# Editing an antibody Fv against an Asgard glutaredoxin family protein

## The starting design and how it sits

The target is a glutaredoxin family protein from the Asgard group, possibly a single domain of it. The binder is an antibody Fv. All structures and binding effects here come from computation, not measurement.

Target sequence: MHENLDFVKEDGEKNPCDIQVYALSTCGFCKRGLDFLRNNKITFRYIYVDQLKPDQRMKIKRDLRDKFEERLGFPFVVIDGGDKVLVGFTENKWKVAFLEA

Starting design: VH: EVQLQESGPSLVKPSQTLSLTCSVTGVLKNSDHRNWIRKFPGNKFEYMGYINSFGEASYNPSLKSRISFTRDTSKNQFYLKLNSVTTEDTATYYCAILYKGIWGAGTTVTVSS VL: DVVMTQSPVSLPVSLGDQASISCRSSQSLLNDDDPIELHWFLQKPGQSPKLLIYKVSNRASGVPDRFSGSGSGTDFTFKISRVEAEDLGVYFCFQRSHDPYTFGGGTKLEIK

Predicted starting complex, target first:
């Protein structure tokens, strides 16, 4: 999703699923989510939506709201092209999603 | 084309558990919420809740003590159980993908001795 | 819970008339950045509900342009510019801005 954007890829030892993280650079939950993936050596890619130009940022928010039923919040994680979506960082949910396949 | 169909008993006795199945045909995103709604006599709808792609449910607080949702992705089905029914639970029960405006045909359940 | 109040309860019309239905919420449906989740659907006897208008003013796929919605905050309006026989039934407003989601009491559109 949004394959034309410059997502930052971080390679890990594990690649349990395709993980796209939409984050805010000033968000504590986003930092914890990204650090969870790093600390567990999981491959993912992310983008800081708040660092994009205003028209791009608005379009991304609108696209996410239109495609997914979950209310928009950050970090917003799209798994396997949208098969699953996680909103916000909750350690137990993220363990189930990424470590307890 | 996505279709939803409710199935289950049309008559349930008071104090029993109502069990309903929603069967999905066609291609539906796993991330779309699977909803249950009921319509009482007199055109009053009540939203009952949803179950998400992780099997986590969100319930209307008015029902939280009596209701549970589950789903079976391999069968393309999701389920409602409503415990300890009374005559006030007499309604037409719908499953729906509200985000897409897709509703099942509805199944009428009467709670009566 | 957010109470959704529709008026009128019954709306008798002649074919070709305009029809207007009001829906008022007990709390504002405004959210900061999120669209207002106020929707309109029609149910005919023995049929599944049919979505007509979503997010206040957007027509669902295949819905004729004689149907429209407007409003914000607590006050919302649904209109039919020229009523046709296929439009008869019970219209409901529905909000997903606040948990739990709630429905209006319905407005029956019927022939005079």

Numbering runs sequentially along each chain, not by an antibody scheme. The Fv sits across a target helix carrying Arg65, Asp66 and Lys67, the following loop with Glu69 and Glu70, a strand from Asp83 to Leu86, and another helix carrying Lys93 and Ala97. The heavy chain reaches all of these, while the light chain meets target Arg65, Asp66, Glu69 and Arg71.

Each trial edits the best design so far, called the incumbent, and is compared with it.

## The heavy-chain CDR-H1 and CDR-H2 loops

Trial 1 is heavy-chain K29I. Lys29 hydrogen-bonds to the backbone of target Lys67. This edit is predicted to disfavor binding, and the variant has no reliable pose. Isoleucine's side chain cannot donate a hydrogen bond, and its branching may also disturb the loop.

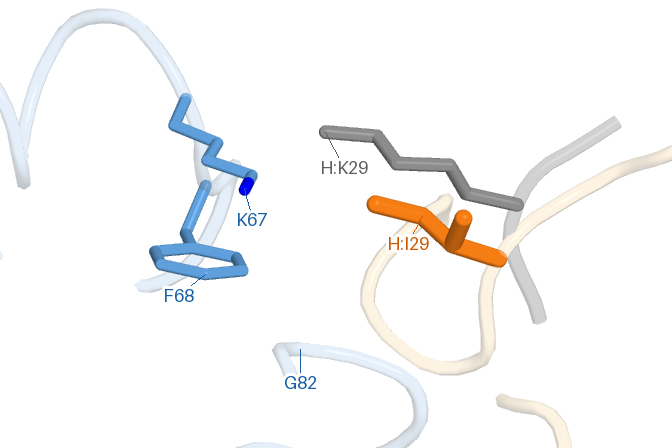
Heavy-chain K29I, laid onto the incumbent's pose, with the old side chain gray, the new one orange and target Lys67, Phe68 and Gly82 blue. Each close-up shows one of several predicted models, with close polar atoms joined by dashes; only those that persist from model to model count as bonds in the text.

Trial 2 is heavy-chain E56Y. Glu56 lies against target Lys93 and forms a salt bridge with it. Following the edit, the complex shows impaired predicted binding, and its arrangement is uncertain. A neutral ring probably cannot replace the carboxylate's attraction to the lysine.

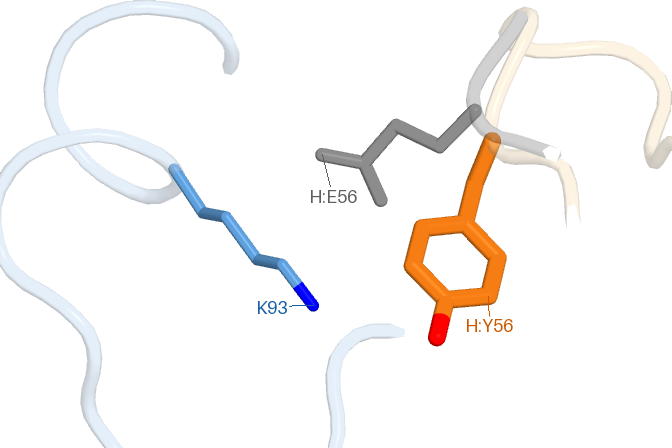
Heavy-chain E56Y, laid onto the incumbent's pose, with target Lys93.

Trial 3 is heavy-chain F54H. Phe54 rests on target Lys84, Leu86 and Ala97. The variant is expected to bind less tightly than the incumbent and cannot be placed with confidence. Histidine is smaller and more polar, so it likely covers this largely nonpolar patch less well.

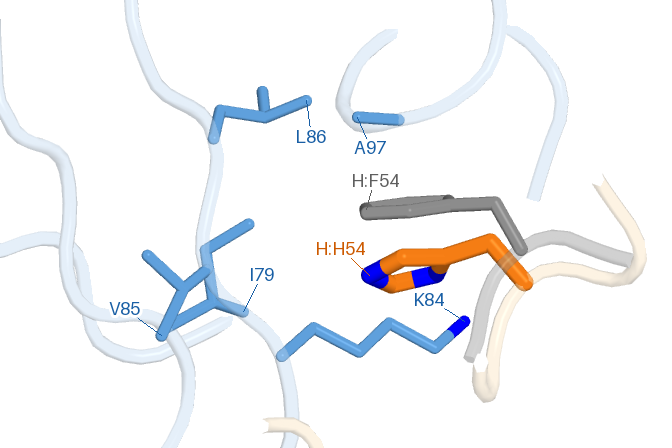
Heavy-chain F54H, laid onto the incumbent's pose, with target Ile79, Lys84, Val85, Leu86 and Ala97.

## Around target Glu69 and Glu70

Trial 4 is light-chain R96Y. Arg96, in CDR-L3, forms a salt bridge with target Glu69 and a backbone hydrogen bond with target Arg71. The edit is computed to disfavor binding, leaving no dependable pose. Losing the positive charge opposite the glutamate is the likely cause.

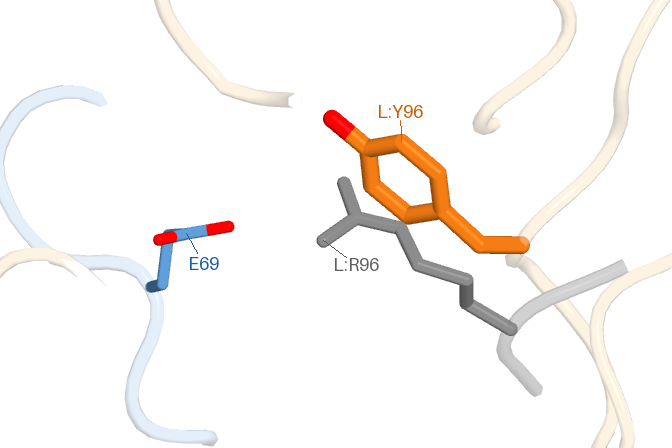
Light-chain R96Y with target Glu69.

Trial 5 combines heavy-chain S31T with light-chain D33S+R96S. Heavy-chain Ser31 hydrogen-bonds to the backbones of target Gly82 and Asp83. Light-chain Asp33 only grazes target Lys61 and Arg65, and light-chain Arg96 pairs with target Glu69. Following these edits, modelled binding is impaired and the pose is unresolved. The charge at light-chain 96 is again missing, but no single edit can be blamed.

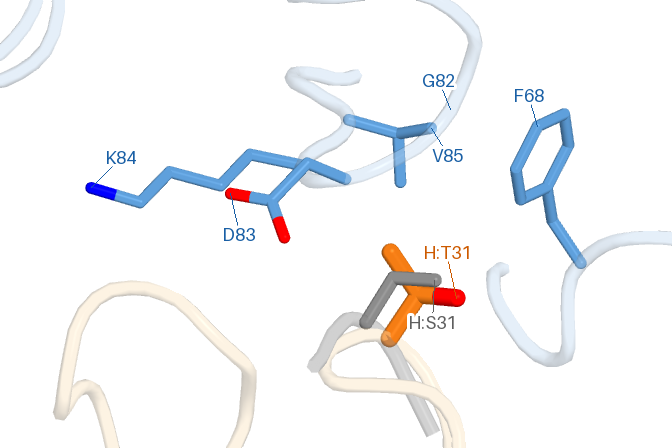
Heavy-chain S31T with target Phe68, Gly82, Asp83, Lys84 and Val85.

Trial 6 is light-chain R96P, again replacing the salt-bridge partner of target Glu69. This variant is predicted to bind less tightly than the incumbent, with no clear placement. Proline restricts the backbone, but what it shares with tyrosine and serine is a lack of charge, which is the simplest explanation.

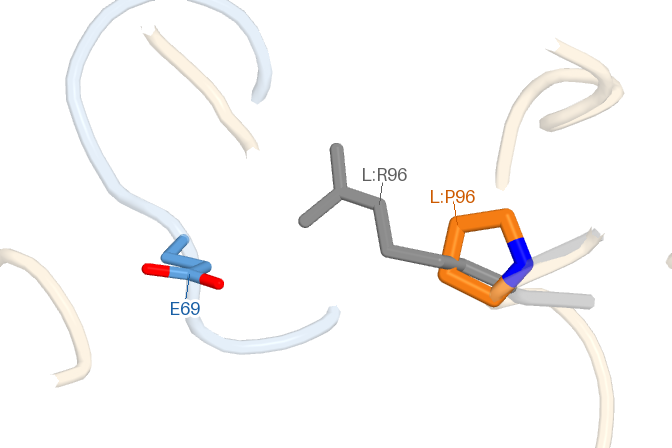
Light-chain R96P, laid onto the incumbent's pose, with target Glu69.

Trial 7 is heavy-chain N52S. Asn52 makes only glancing contact with target Glu70. The edit disfavors predicted binding, and no trustworthy pose emerges. So faint a contact hardly explains this, though the asparagine may help shape CDR-H2. The starting design remains the incumbent.

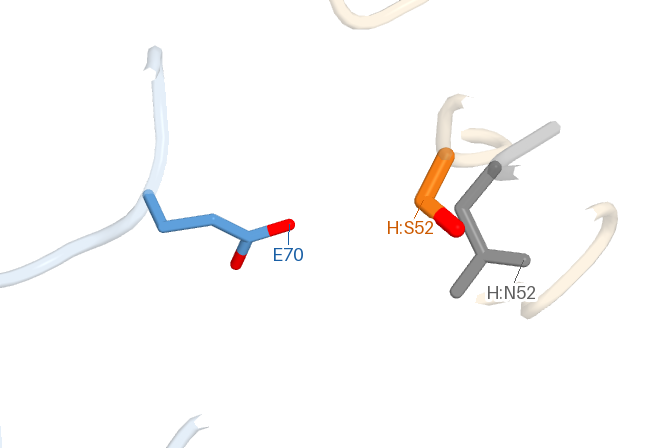
Heavy-chain N52S with target Glu70.

## The Leu86 patch and the Arg65 helix

Trial 8 is heavy-chain F54W, replacing the ring that sits on target Lys84, Leu86 and Ala97. Following the edit, the complex shows improved predicted binding, and the variant becomes the incumbent. Trp54 keeps those contacts, reaches target Ile79 and hydrogen-bonds to the backbone of target Val85. Elsewhere, heavy-chain Lys29 settles against target Lys67, while heavy-chain Glu56 stops packing against target Lys93. Histidine also offers a ring NH, so tryptophan's advantage probably lies in combining a donor with a broad nonpolar face.

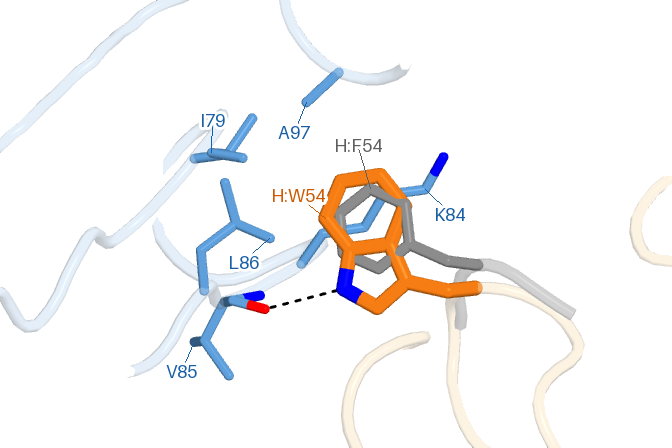
Heavy-chain F54W with target Ile79, Lys84, Val85, Leu86 and Ala97.

Trial 9 is light-chain D34L. In the incumbent, Asp34 forms salt bridges with target Arg65 and Arg71. The variant is expected to bind more tightly, and the edit is carried forward. Leu34 lies against target Lys61, Arg62 and Leu72. Light-chain Glu37 now pairs with target Arg65, and light-chain Asp33 meets target Met58. On the other side of the balance, light-chain Arg96 comes close to the like-charged target Arg65, heavy-chain Tyr99 loses its bond to that residue's backbone, and heavy-chain Lys29 no longer packs against target Lys67. Lysine and arginine have long nonpolar stems, and burying them may be worth more than exposed salt bridges, especially when another acid takes over a pairing.

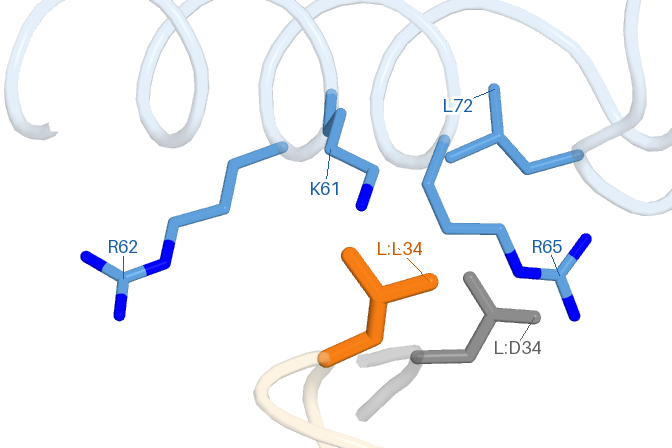
Light-chain D34L, with the old binder laid onto the new pose, near target Lys61, Arg62, Arg65 and Leu72.

## Contacts along the target's loop and strand

Trial 10 is light-chain S97L. Ser97 makes a backbone hydrogen bond with target Arg71. The edit has a roughly neutral influence on predicted binding and is not kept. Leu97 makes the same bond, as would be expected of a contact that does not rely on the side chain.

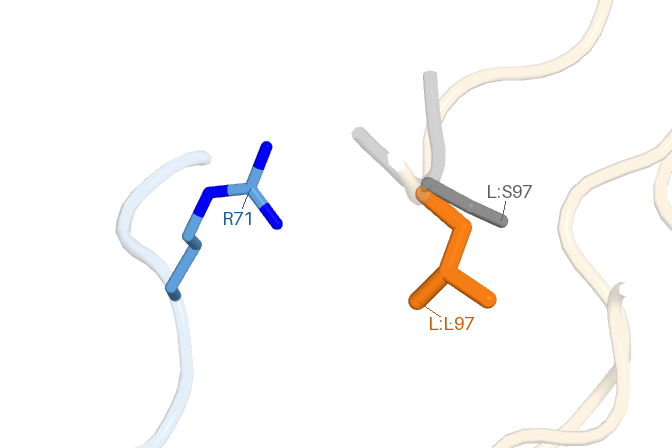
Light-chain S97L with target Arg71.

Trial 11 is heavy-chain N30T. Asn30 packs against target Asp83 and hydrogen-bonds to both its backbone and its side chain. Following the edit, computed binding is impaired. Thr30 retains the hydrogen bonds but not the packing, and heavy-chain Lys29 loses its bond to the backbone of target Lys67. The branched side chain apparently fits less snugly and may shift its neighbor.

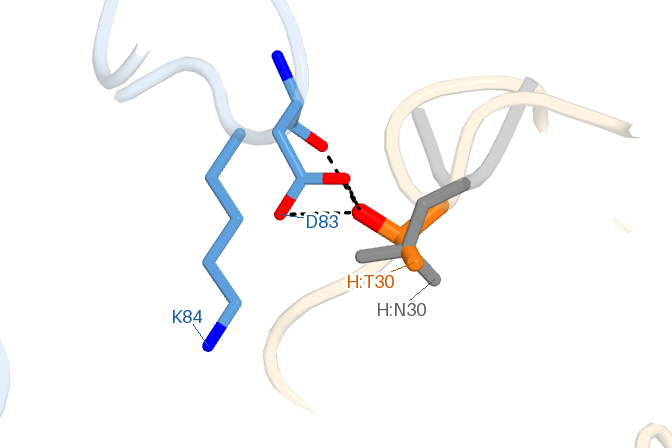
Heavy-chain N30T with target Asp83 and Lys84.

Trial 12 is heavy-chain N52R, at the asparagine that just brushes target Glu70. The variant is predicted to bind far less tightly than the incumbent and has no reliable pose. Arginine complements glutamate in charge but may be too bulky here. Since the smaller serine also loses, the position seems to need asparagine's particular size and shape.

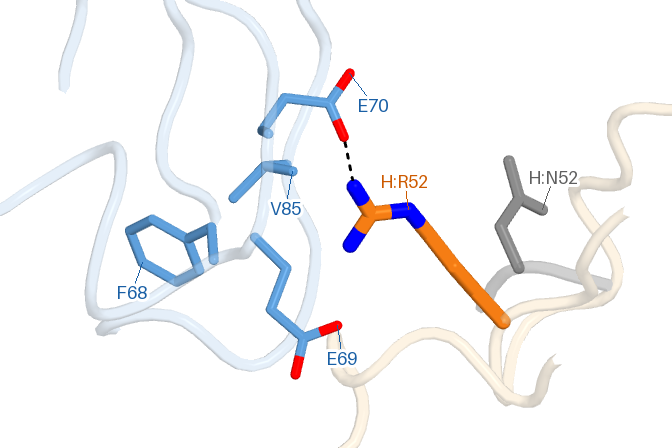
Heavy-chain N52R with target Phe68, Glu69, Glu70 and Val85.

Trial 13 is heavy-chain N30K, replacing the asparagine that is bonded to and packed against target Asp83. The edit strongly disfavors modelled binding, and the placement becomes uncertain. Together with the threonine result, this suggests that a compact amide's fit matters more here than an opposite charge.

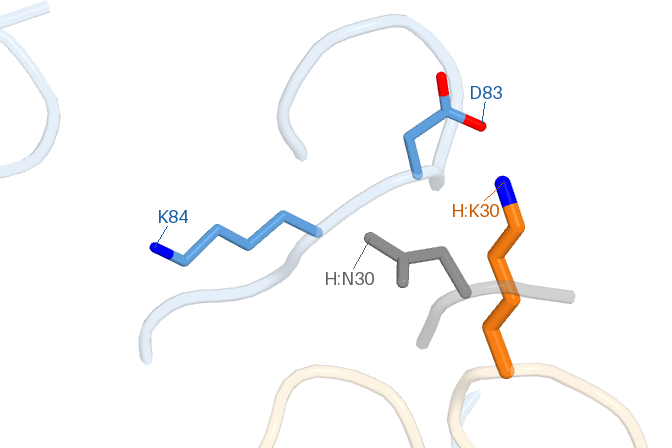
Heavy-chain N30K with target Asp83 and Lys84.

## Across the heavy-chain and light-chain loops

Trial 14 combines heavy-chain S53Y+Y99R with light-chain R96K. Heavy-chain Ser53 skims target Asp83 and Lys84. Heavy-chain Tyr99 hydrogen-bonds to the backbones of target Asp66 and Lys67 and rests on Asp66 and Glu69. Light-chain Arg96 pairs with target Glu69, makes a backbone bond with Arg71 and sits near Arg65. Following these edits, the complex shows improved predicted binding, and all three enter the incumbent.

Heavy-chain Tyr53 lies on target Lys84. Heavy-chain Arg99 keeps the backbone bonds and packs against target Lys67 and Glu69. Light-chain Lys96 keeps the salt bridge, loses the bond to target Arg71 and is clear of Arg65. Heavy-chain Asn30 gains backbone bonds with target Asp83 and contact with Lys84. Some contacts lapse: heavy-chain Lys29 with target Lys67, heavy-chain Trp54 with target Ile79, and light-chain Asp33 with target Met58. Added packing and reduced repulsion may both help, but the credit cannot be divided among the edits.

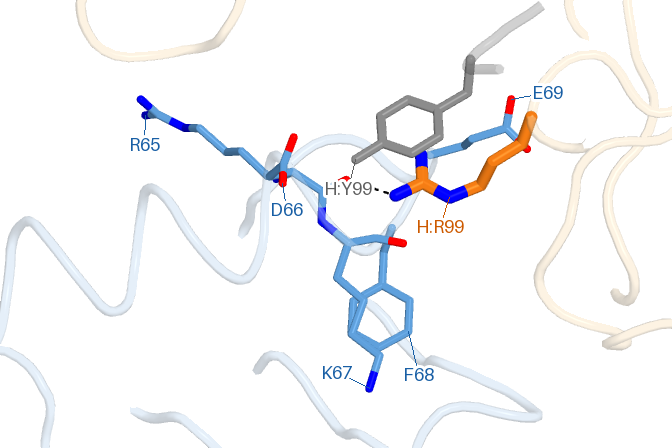
Heavy-chain Y99R with target Arg65, Asp66, Lys67, Phe68 and Glu69.

Trial 15 combines heavy-chain S31P+E56S with light-chain L34P. Heavy-chain Ser31 bonds to the backbones of target Gly82 and Asp83. Heavy-chain Glu56 pairs with target Lys93 while lying near the like-charged Glu70, and light-chain Leu34 rests on target Arg62 and Arg65. The variant is expected to bind far less tightly than the incumbent, with no convincing pose. Proline lacks serine's hydroxyl and backbone NH, the salt bridge is removed, and the leucine is replaced by a rigid ring. Any of these could contribute.

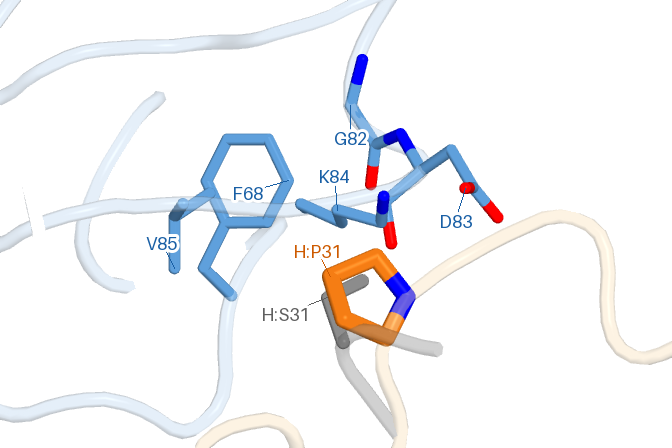
Heavy-chain S31P, laid onto the incumbent's pose, with target Phe68, Gly82, Asp83, Lys84 and Val85.

Trial 16 repeats light-chain S97L on the present incumbent, where Ser97 has no persistent contact with the target. This time the edit is predicted to favor binding, and it is kept. Leu97 makes no lasting contact either, and light-chain Pro35 stops packing against target Asp66, so the contacts do not explain the gain. The contrast with trial 10 suggests that the effect depends on the surrounding design.

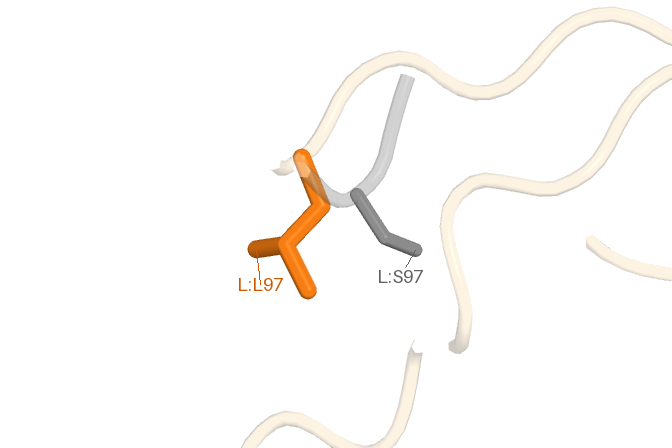
Light-chain S97L, with no target residue close enough to be drawn.

## The resulting complex

The best design is the variant from trial 16, carrying heavy-chain S53Y+F54W+Y99R and light-chain D34L+R96K+S97L. It is predicted to bind far better than the starting design, and its interface is modelled with confidence.

Final design: VH: EVQLQESGPSLVKPSQTLSLTCSVTGVLKNSDHRNWIRKFPGNKFEYMGYINYWGEASYNPSLKSRISFTRDTSKNQFYLKLNSVTTEDTATYYCAILRKGIWGAGTTVTVSS VL: DVVMTQSPVSLPVSLGDQASISCRSSQSLLNDDLPIELHWFLQKPGQSPKLLIYKVSNRASGVPDRFSGSGSGTDFTFKISRVEAEDLGVYFCFQKLHDPYTFGGGTKLEIK

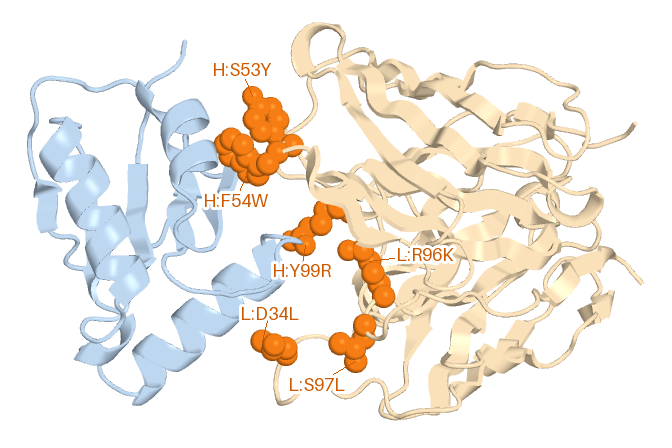
The whole final complex, with the target pale blue, the binder pale orange and the side chains that differ from the start as orange spheres.

## What this target wants from a binder

On the target's strand and adjoining helix, the predictions favor a large aromatic at heavy-chain 54. In the final design, tryptophan covers target Leu86, Lys93 and Ala97 and bonds to the Val85 backbone. Beside it, they favor an acid at heavy-chain 56 for target Lys93. Compact polar residues, heavy-chain Asn30 and Ser31, hold target Gly82 and Asp83.

At the acidic loop, the predictions favor a positive charge at light-chain 96 for target Glu69, and asparagine at heavy-chain 52, which ends up hydrogen-bonded to target Glu70. Heavy-chain His33, never edited, engages both glutamates. Heavy-chain Arg99 bonds to the backbones of target Asp66 and Lys67, although it, heavy-chain Tyr53 and light-chain Lys96 are supported only as a group.

On the helix bearing target Arg62 and Arg65, the predictions favor leucine over aspartate at light-chain 34. Polar partners surround it: light-chain Asp33, Asn31 and Lys55 meet target Arg62, Arg65 and Asp66, respectively.

The predictions argue against removing the charge at heavy-chain 56 or light-chain 96, placing a small polar ring at heavy-chain 54, or putting isoleucine at heavy-chain 29. They weigh heavily against long basic side chains at heavy-chain 30 and 52, where a snug fit appears to matter more than the lure of a nearby acid.